# Designing a nanobody against a TatD family nuclease-associated radical SAM protein

The target, from Eubacteriales, possibly one domain of the protein: MEHEPSVDEVKEAFNKYNLDDYDEIVFCGYGEPLMRINELIDVAKFIKEKSSIKIRINTNGLSDLIHNKKTAILLKDVIDAVSISLNAPNKEAYNRVTQPKFGEKSFDYMLDFAKDCKKYIKEVAFSVVDEISPEEIEESKQLAKKLDIPLRVRHKN

The starting nanobody, numbered sequentially rather than by an antibody scheme: QVQLQESGGGLVQAGGSLRLSCAASGRTDSINIMAWFRQTPGKEREFVAAIWFSDGDTLYADSVKGRLTISRGNAKNTVSLQMNVLKPDDTAVYYCAAVAIVNNRLEIYWGQGTQVTVSS

The predicted pose of the binder on its target:
């Protein structure tokens, strides 16, 4: 384990881009980016050595459960923005819709992660997909307002 | 939003061949790079191969050169990994990745993976 080839190859691939031509880099996708938080941080630090480009993470917000520790502080000074998938306005709806791997504690841990991110990261937002009811969207907006975290409603496509 | 789905994994004897496929769906017009990574249990995810859609350029990890070939598939925004002369050390979950350019952003996506098992 003298060398982590996947990190080196990712760095090499980014050398083909003129990063200054782009507004931001976003870590996203169904393979939850914070699953590999140390690797993500290494790539993000490399990017910051080359450019002042904004770096954002789209995450399910369950990083503390994944790693069994507080993780938001690890993103400080490396990650500029975090978008956290709220997906439902309350714990009961969240559990029903997402059937989370970590069970009933997942919603509260996601909210706590979001609050921790506010301590260390310039931009923090929740997102919901517009497939939930208008009533649930409004309730989600009220929850986001209580936490002083903006809510974005996005289309699934 | 881009979704990646790998297929083609399975059990194969050492010295055999497999062809993996990765299909991108959703907002796929913006994909610029597709790549393969693999992960053996208890080890870090390692790079295997990448292809740039803009010019067809490819990149391979040294450990797989000459045995594995990445290529664009017949369907749009699909890539394949042709795997020849397989060794037990090639046993891993193989993950597809994509880099897309969307509204002046570089977006990085990962698939869920497909298992390849090479028996001696």
């Amino acid at each position: 384990m003298e060398h982590e080839p996947s990190v080196d190859e990712v760095k090499e691939a980014f050398n083909k881009y003129n990063l200054d031509d782009y507004d931001e880099i976003v870590f996203c996708g169904y393979g939850e980016p914070l699953m590999r938080i140390n690797e993500l941080i290494d790539v993000a630090k490399f990017i910051k050595e080359k450019s002042s480009i904004k770096i954002r993470i789209n995450t399910n917000g369950l990083s503390d459960l994944i790693h069994n520790k507080k993780t938001a502080i690890l993103l400080k000074d490396v990650i500029d923005a975090v978008s956290i998938s709220l997906n439902a306005p309350n714990k009961e709806a969240y559990n029903r819709v997402t059937q989370p791997k970590f069970g009933e504690k997942s919603f509260d841990y996601m909210l706590d992660f979001a609050k921790d991110c506010k301590k260390y990261i310039k931009e923090v937002a929740f997102s919901v997909v517009d497939e939930i009811s208008p009533e649930e969207i409004e309730e989600s907006k009220q929850l986001a307002k209580k936490l002083d975290i903006p809510l974005r409603v996005r289309h699934k496509n | 939003q881009v979704q990646l789905q790998e297929s083609g994994g399975g059990l194969v004897q050492a010295g055999g061949s497999l062809r993996l496929s990765c299909a991108a769906s959703g907002r796929t017009d913006s994909i610029n790079i597709m790549a393969w990574f693999r992960q053996t249990p208890g080890k870090e995810r390692e790079f295997v191969a990448a292809i740039w859609f803009s010019d067809g350029d490819t990149l391979y990890a040294d450990s797989v050169k000459g045995r594995l070939t990445i290529s664009r598939g017949n369907a749009k925004n699909t890539v394949s990994l042709q795997m020849n002369v397989l060794k037990p050390d090639d046993t891993a979950v193989y993950y597809c990745a994509a880099v897309a350019i969307v509204n002046n952003r570089l977006e990085i996506y990962w698939g869920q993976g497909t298992q390849v098992t090479v028996s001696s």

All structures and binding outcomes here are computed, not measured.

## Step 1

After mutating the binder's Trp52 to Lys, Asn104 to Arg and Ile108 to Phe, does it bind more or less avidly? Apparently neither; predicted binding is about the same, and the starting design remains the baseline.

In CDR2, Lys52 gives up the tryptophan's contact with target Ala13 and Lys16. In CDR3, Arg104 trades a hydrogen bond to target Asp23 for a salt bridge, while Phe108 keeps target Phe27 but loses Phe14. Gains and losses may cancel.

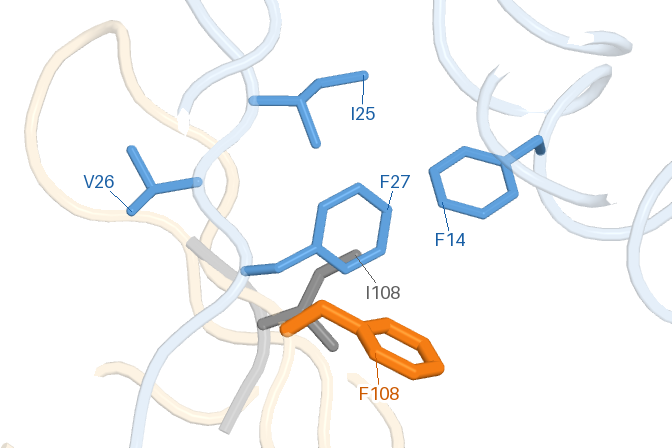
Ile108 to Phe near target Phe14, Ile25, Val26 and Phe27, with the old side chain gray, the new one orange and target residues blue. The close-ups each come from a single predicted structure, whose polar contacts are dashed; the text goes by what most predictions agree on, which may be fewer bonds.

## Step 2

Does Ile108 to Arg affect how the binder holds the target? It seems to: predicted binding weakens sharply, and the baseline stays.

Ile108 rests against target Phe14 and Phe27, and its backbone hydrogen-bonds to target Val26 and Cys28. The arginine variant cannot be placed reliably, probably because this oily site suits a charge poorly.

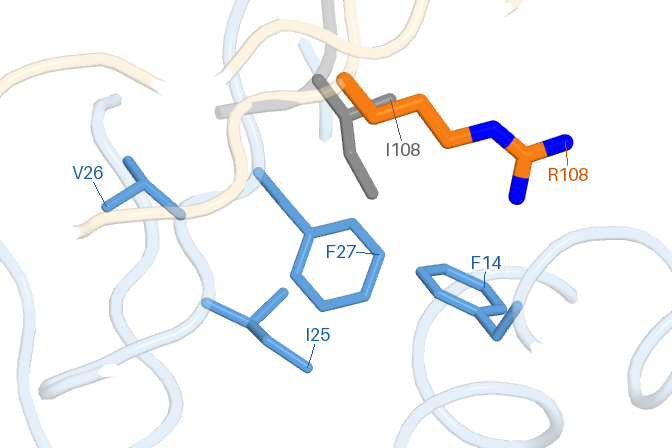
Ile108 to Arg near target Phe14, Ile25, Val26 and Phe27.

## Step 3

What does Leu106 to Arg, in CDR3, do to predicted affinity? It reduces it greatly, so the mutation is dropped.

Leu106 nestles among target Tyr17, Tyr22 and Ile25, with its backbone bonded to target Glu24 and Val26. Arginine yields no trustworthy model of the complex, which suggests that the leucine is a hydrophobic anchor.

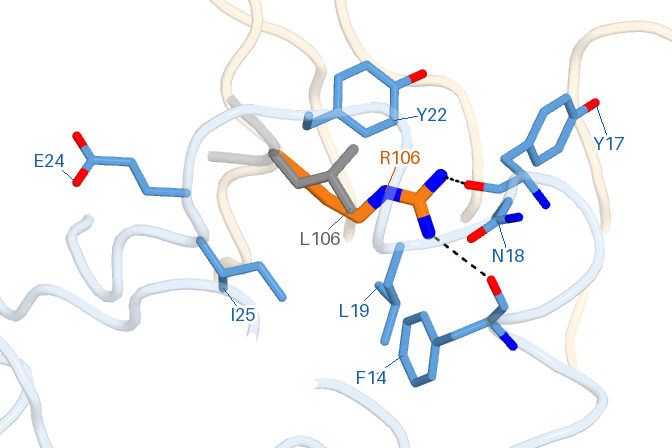
Leu106 to Arg among target Phe14, Tyr17, Asn18, Leu19, Tyr22, Glu24 and Ile25.

## Step 4

Does Leu106 to Lys leave binding unchanged? No, predicted binding falls steeply, and the baseline holds.

Lysine is slimmer than arginine, yet the binder's placement is again uncertain. Both would carry a positive charge into the same pocket, and stripping water from that charge is a likely cost.

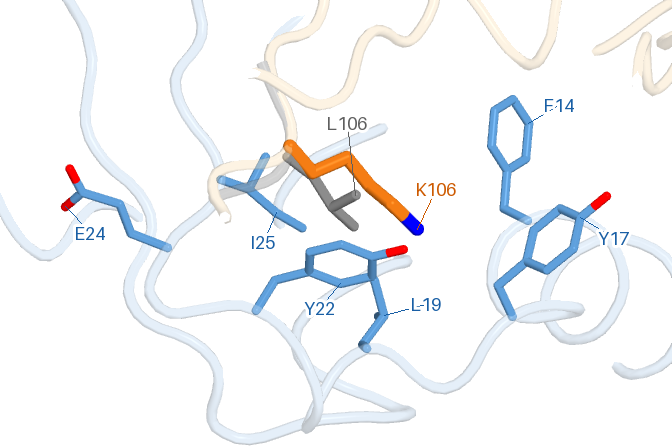
Leu106 to Lys among target Phe14, Tyr17, Leu19, Tyr22, Glu24 and Ile25.

## Step 5

After Trp52 to Phe, Asn103 to Gly and Glu107 to Gly, is binding tighter or looser? Looser, the prediction says, and none is kept.

Trp52 lies against target Ala13 and Lys16; in CDR3, Asn103 only grazes target Asp23, and Glu107 touches target Val26. No dependable arrangement emerges for the variant. The glycines may make CDR3 too flexible, but their effect cannot be separated from that of the smaller ring.

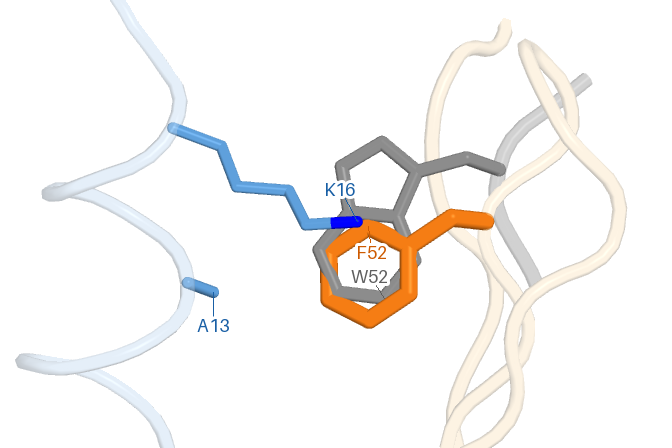
Trp52 to Phe near target Ala13 and Lys16.

## Step 6

Do Trp52 to Leu, Asn104 to Leu and Glu107 to Gly affect binding? They seem to: predicted binding weakens, so the baseline stays.

Asn104 hydrogen-bonds to target Asp23 and the backbone of target Asp21, which a leucine side chain cannot do. This variant also lacks a reliable placement. Gly107 is shared with step 5, making it a suspect, but it is never tested alone.

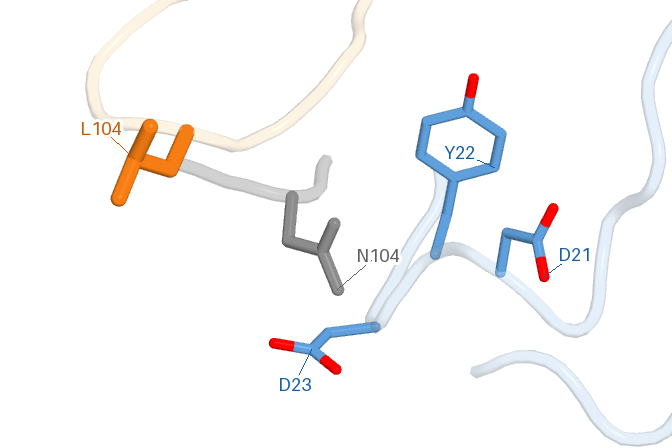
Asn104 to Leu, laid onto the earlier design's pose, near target Asp21, Tyr22 and Asp23.

## Step 7

What does Asn32 to Asp, in CDR1, do to predicted affinity? It raises it, and this design becomes the baseline.

Both residues hydrogen-bond to target Tyr17, but a carboxylate may accept the tyrosine's hydroxyl hydrogen more strongly. The binder's framework Trp110 also gains backbone bonds to target Cys28 and Tyr30, although its Gln112 loses a bond to that tyrosine.

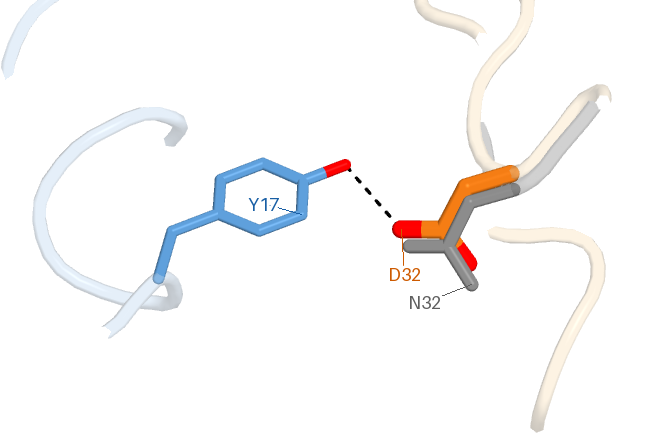
Asn32 to Asp beside target Tyr17.

## Step 8

Does Ile108 to Phe, on its own, leave binding unchanged? Yes, predicted binding is about the same, and the baseline keeps isoleucine.

The ring retains contact with target Phe27 and the backbone pairing survives, but contact with target Phe14 goes. Set beside step 2, this suggests that hydrophobic character matters more here than exact shape.

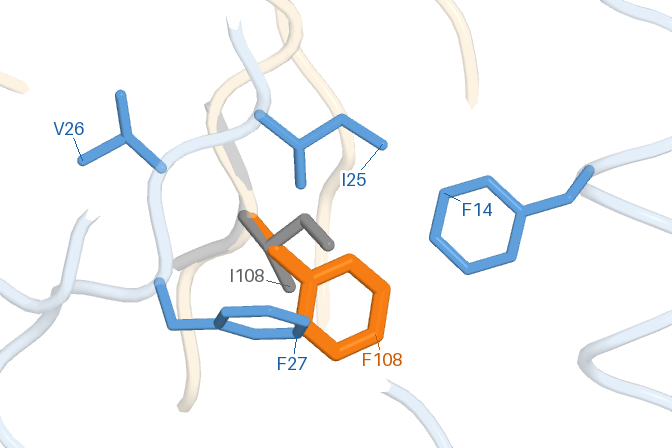
Ile108 to Phe near target Phe14, Ile25, Val26 and Phe27.

## Step 9

After Leu59 to Arg, in CDR2, does the binder bind more or less avidly? More avidly, by prediction, and Arg59 joins the baseline.

Leucine merely leans on Glu9 and Glu12 of a target helix, whereas arginine forms a salt bridge with Glu9. A positive charge plausibly suits this acidic surface.

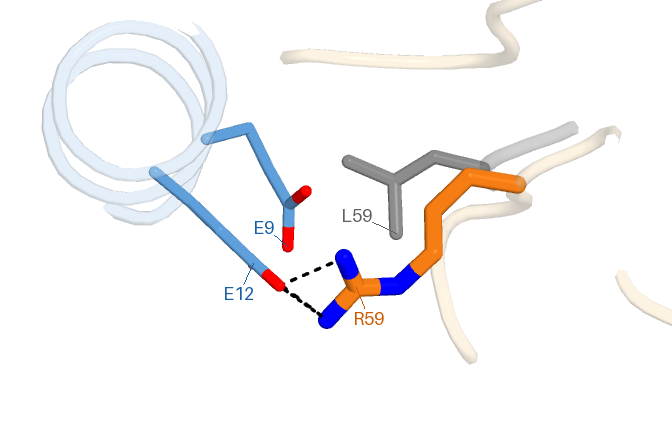
Leu59 to Arg facing target Glu9 and Glu12.

## Step 10

Do Asp32 to Asn, Gly56 to Asn and Arg59 to Leu affect binding? They seem to: predicted binding weakens, and all are discarded.

Asn32 still bonds to target Tyr17, but Leu59 gives up the salt bridge to target Glu9. Position 56, in CDR2, has no lasting target contact either way. The decline fits the undoing of steps 7 and 9, though each mutation's share is unknown.

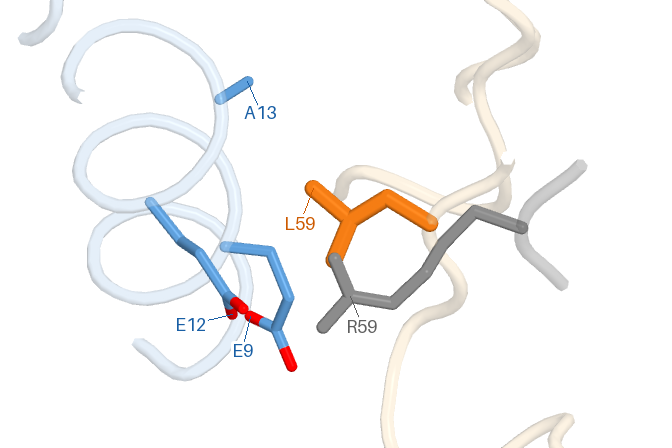
Arg59 to Leu near target Glu9, Glu12 and Ala13.

## Step 11

What do Arg105 to Tyr and Glu107 to Leu, both in CDR3, do to predicted affinity? They reduce it, so the baseline stands.

Tyr105 still touches target Glu24 but cannot keep arginine's salt bridge to it. Position 107 shifts its contact from target Val26 to Cys28. Either change could be responsible.

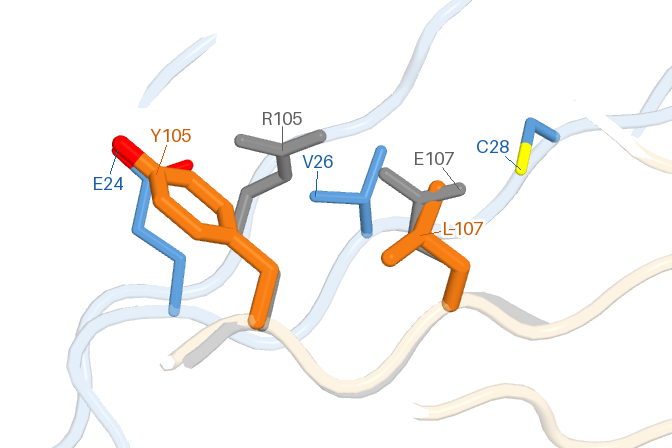
Arg105 to Tyr and Glu107 to Leu near target Glu24, Val26 and Cys28.

## Step 12

Does Asp32 to Ile leave binding unchanged? No, predicted binding goes down, and aspartate stays.

Isoleucine touches target Tyr17 but cannot hydrogen-bond to it. The binder shifts, and its framework Phe37 loses target Ser6 and Val10. Together with step 7, this points to a preference for a good hydrogen-bond acceptor.

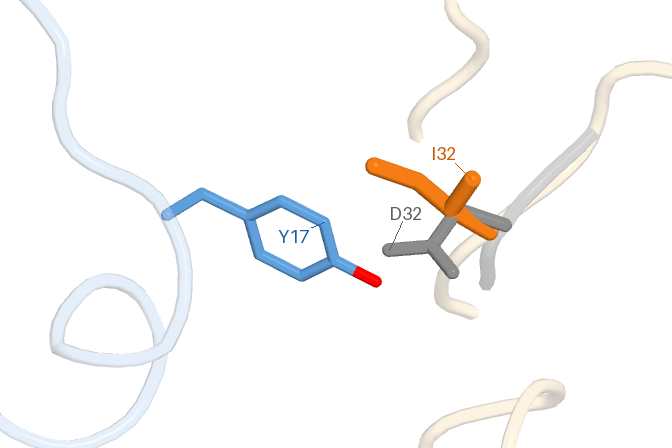
Asp32 to Ile beside target Tyr17.

## Step 13

After Ile33 to Glu and Gly56 to Asp, is binding tighter or looser? Tighter, according to the prediction, and both enter the baseline.

In CDR1, Glu33 replaces a nonpolar contact with target Tyr17 by a hydrogen bond. Asp56 makes no persistent contact, but its binder neighbor Asp55 gains a salt bridge to target Lys16. Either mutation, or both, may be helping.

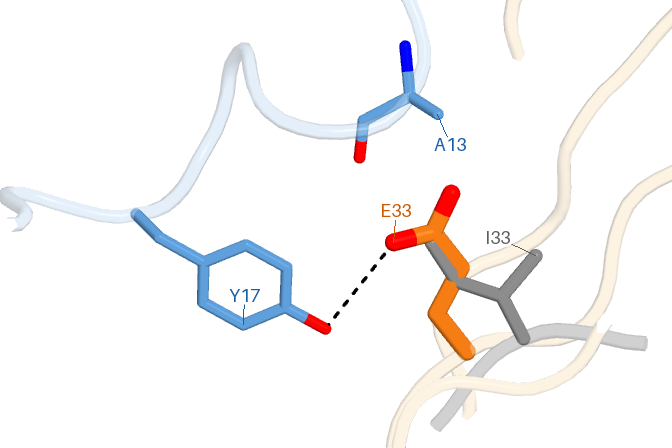
Ile33 to Glu near target Ala13 and Tyr17.

## Step 14

Does Val99 to Trp, in CDR3, affect binding? It seems to: predicted binding weakens, and valine stays.

Valine touches target Tyr17, and tryptophan also reaches Ala13 and Phe14. However, the binder's Arg59 and Arg105 lose salt bridges to target Glu12 and Glu24, respectively, and its Asn104 loses the bond to target Asp21. The bulky ring may push the surrounding interface out of position.

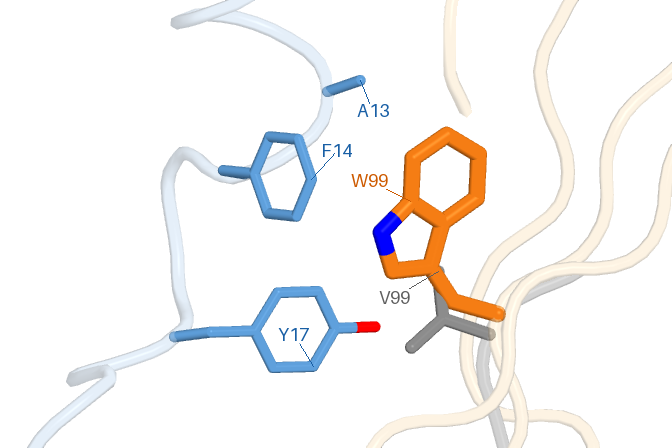
Val99 to Trp against target Ala13, Phe14 and Tyr17.

## Step 15

What does Arg105 to Lys do to predicted affinity? It leaves it about the same, so the baseline keeps arginine.

Lysine preserves both the contacts with target Glu24 and Val26 and the salt bridge to Glu24. Either long, positive side chain appears to serve.

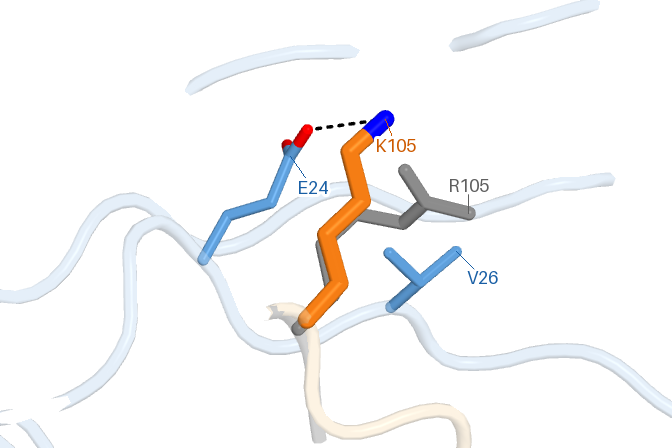
Arg105 to Lys beside target Glu24 and Val26.

## Step 16

Do Arg27 to Asn, Arg105 to Lys and Ile108 to Phe leave binding unchanged? No, predicted binding goes up, and all three join the baseline.

In CDR1, Asn27 only brushes target Asn157, on which arginine rested. Lys105 still touches target Glu24 and Val26, without the salt bridge. Phe108 keeps target Phe14 and Phe27 and adds Pro5, Glu9 and Ala13, while losing Ile25 and a backbone bond to Gly29.

That wider reach may help, but Phe108 and Lys105 each made little difference alone on earlier baselines, and Asn27 is untested alone. No single mutation earns the credit.

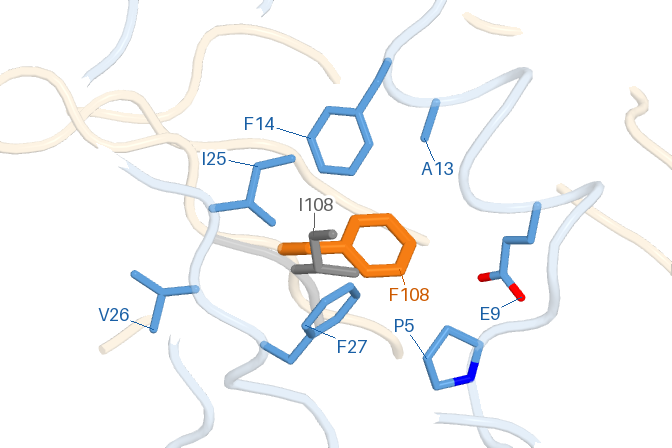
Ile108 to Phe among target Pro5, Glu9, Ala13, Phe14, Ile25, Val26 and Phe27.

## Step 17

After Arg59 to Leu and Val99 to Trp, does the binder bind more or less avidly? Much less avidly, by prediction, and neither is kept.

Leu59 touches target Glu12 but forfeits the salt bridge to it. Trp99 adds target Ala13 to valine's Phe14 and Tyr17, while the binder's Phe108 loses target Phe14 and its Asn104 loses target Asp21. Lost charge pairing and crowding probably add up, in line with steps 9 and 14.

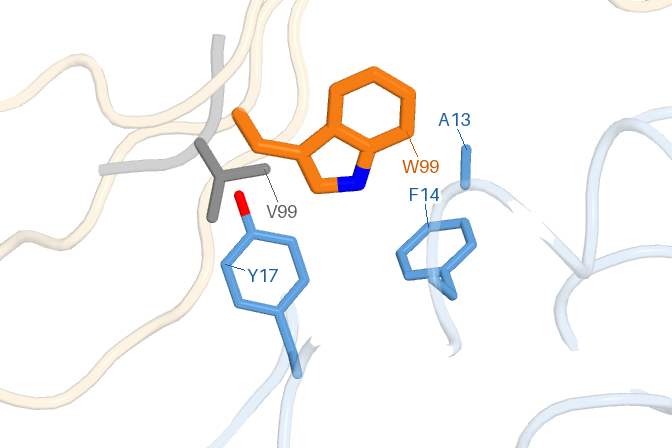
Val99 to Trp against target Ala13, Phe14 and Tyr17.

## What this target wants from a binder

The best design comes from step 16, with a confidently modelled interface and far better predicted binding than the start. It carries Asn27, Asp32, Glu33, Asp56, Arg59, Lys105 and Phe108.

Its sequence: QVQLQESGGGLVQAGGSLRLSCAASGNTDSIDEMAWFRQTPGKEREFVAAIWFSDDDTRYADSVKGRLTISRGNAKNTVSLQMNVLKPDDTAVYYCAAVAIVNNKLEFYWGQGTQVTVSS

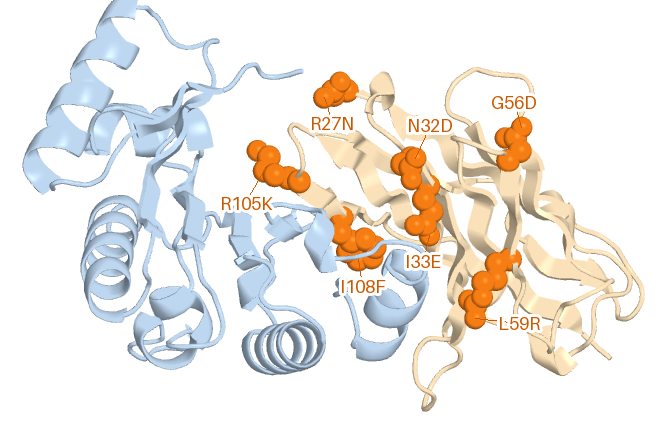
The final complex, with the target pale blue, the binder pale orange and side chains that differ from the start as orange spheres.

The predictions favor a CDR3 that pairs its backbone along target Asp23 to Cys28, anchored by hydrophobic side chains. Leucine suits binder position 106, among target Phe14, Tyr17, Tyr22 and Ile25. Isoleucine or phenylalanine suits 108, against target Phe14 and Phe27, and compact valine suits 99.

Around that core, they favor complementary polar groups: aspartate at binder position 32, and possibly glutamate at 33, for target Tyr17, and arginine at 59 for target Glu9 or Glu12. Arginine and lysine both serve at 105, beside target Glu24.

They disfavor positive charge at 106 or 108, tryptophan at 99 and isoleucine at 32. Glycine at 107 is suspect, though only seen in combination. Touching more of the target does not by itself improve predicted binding.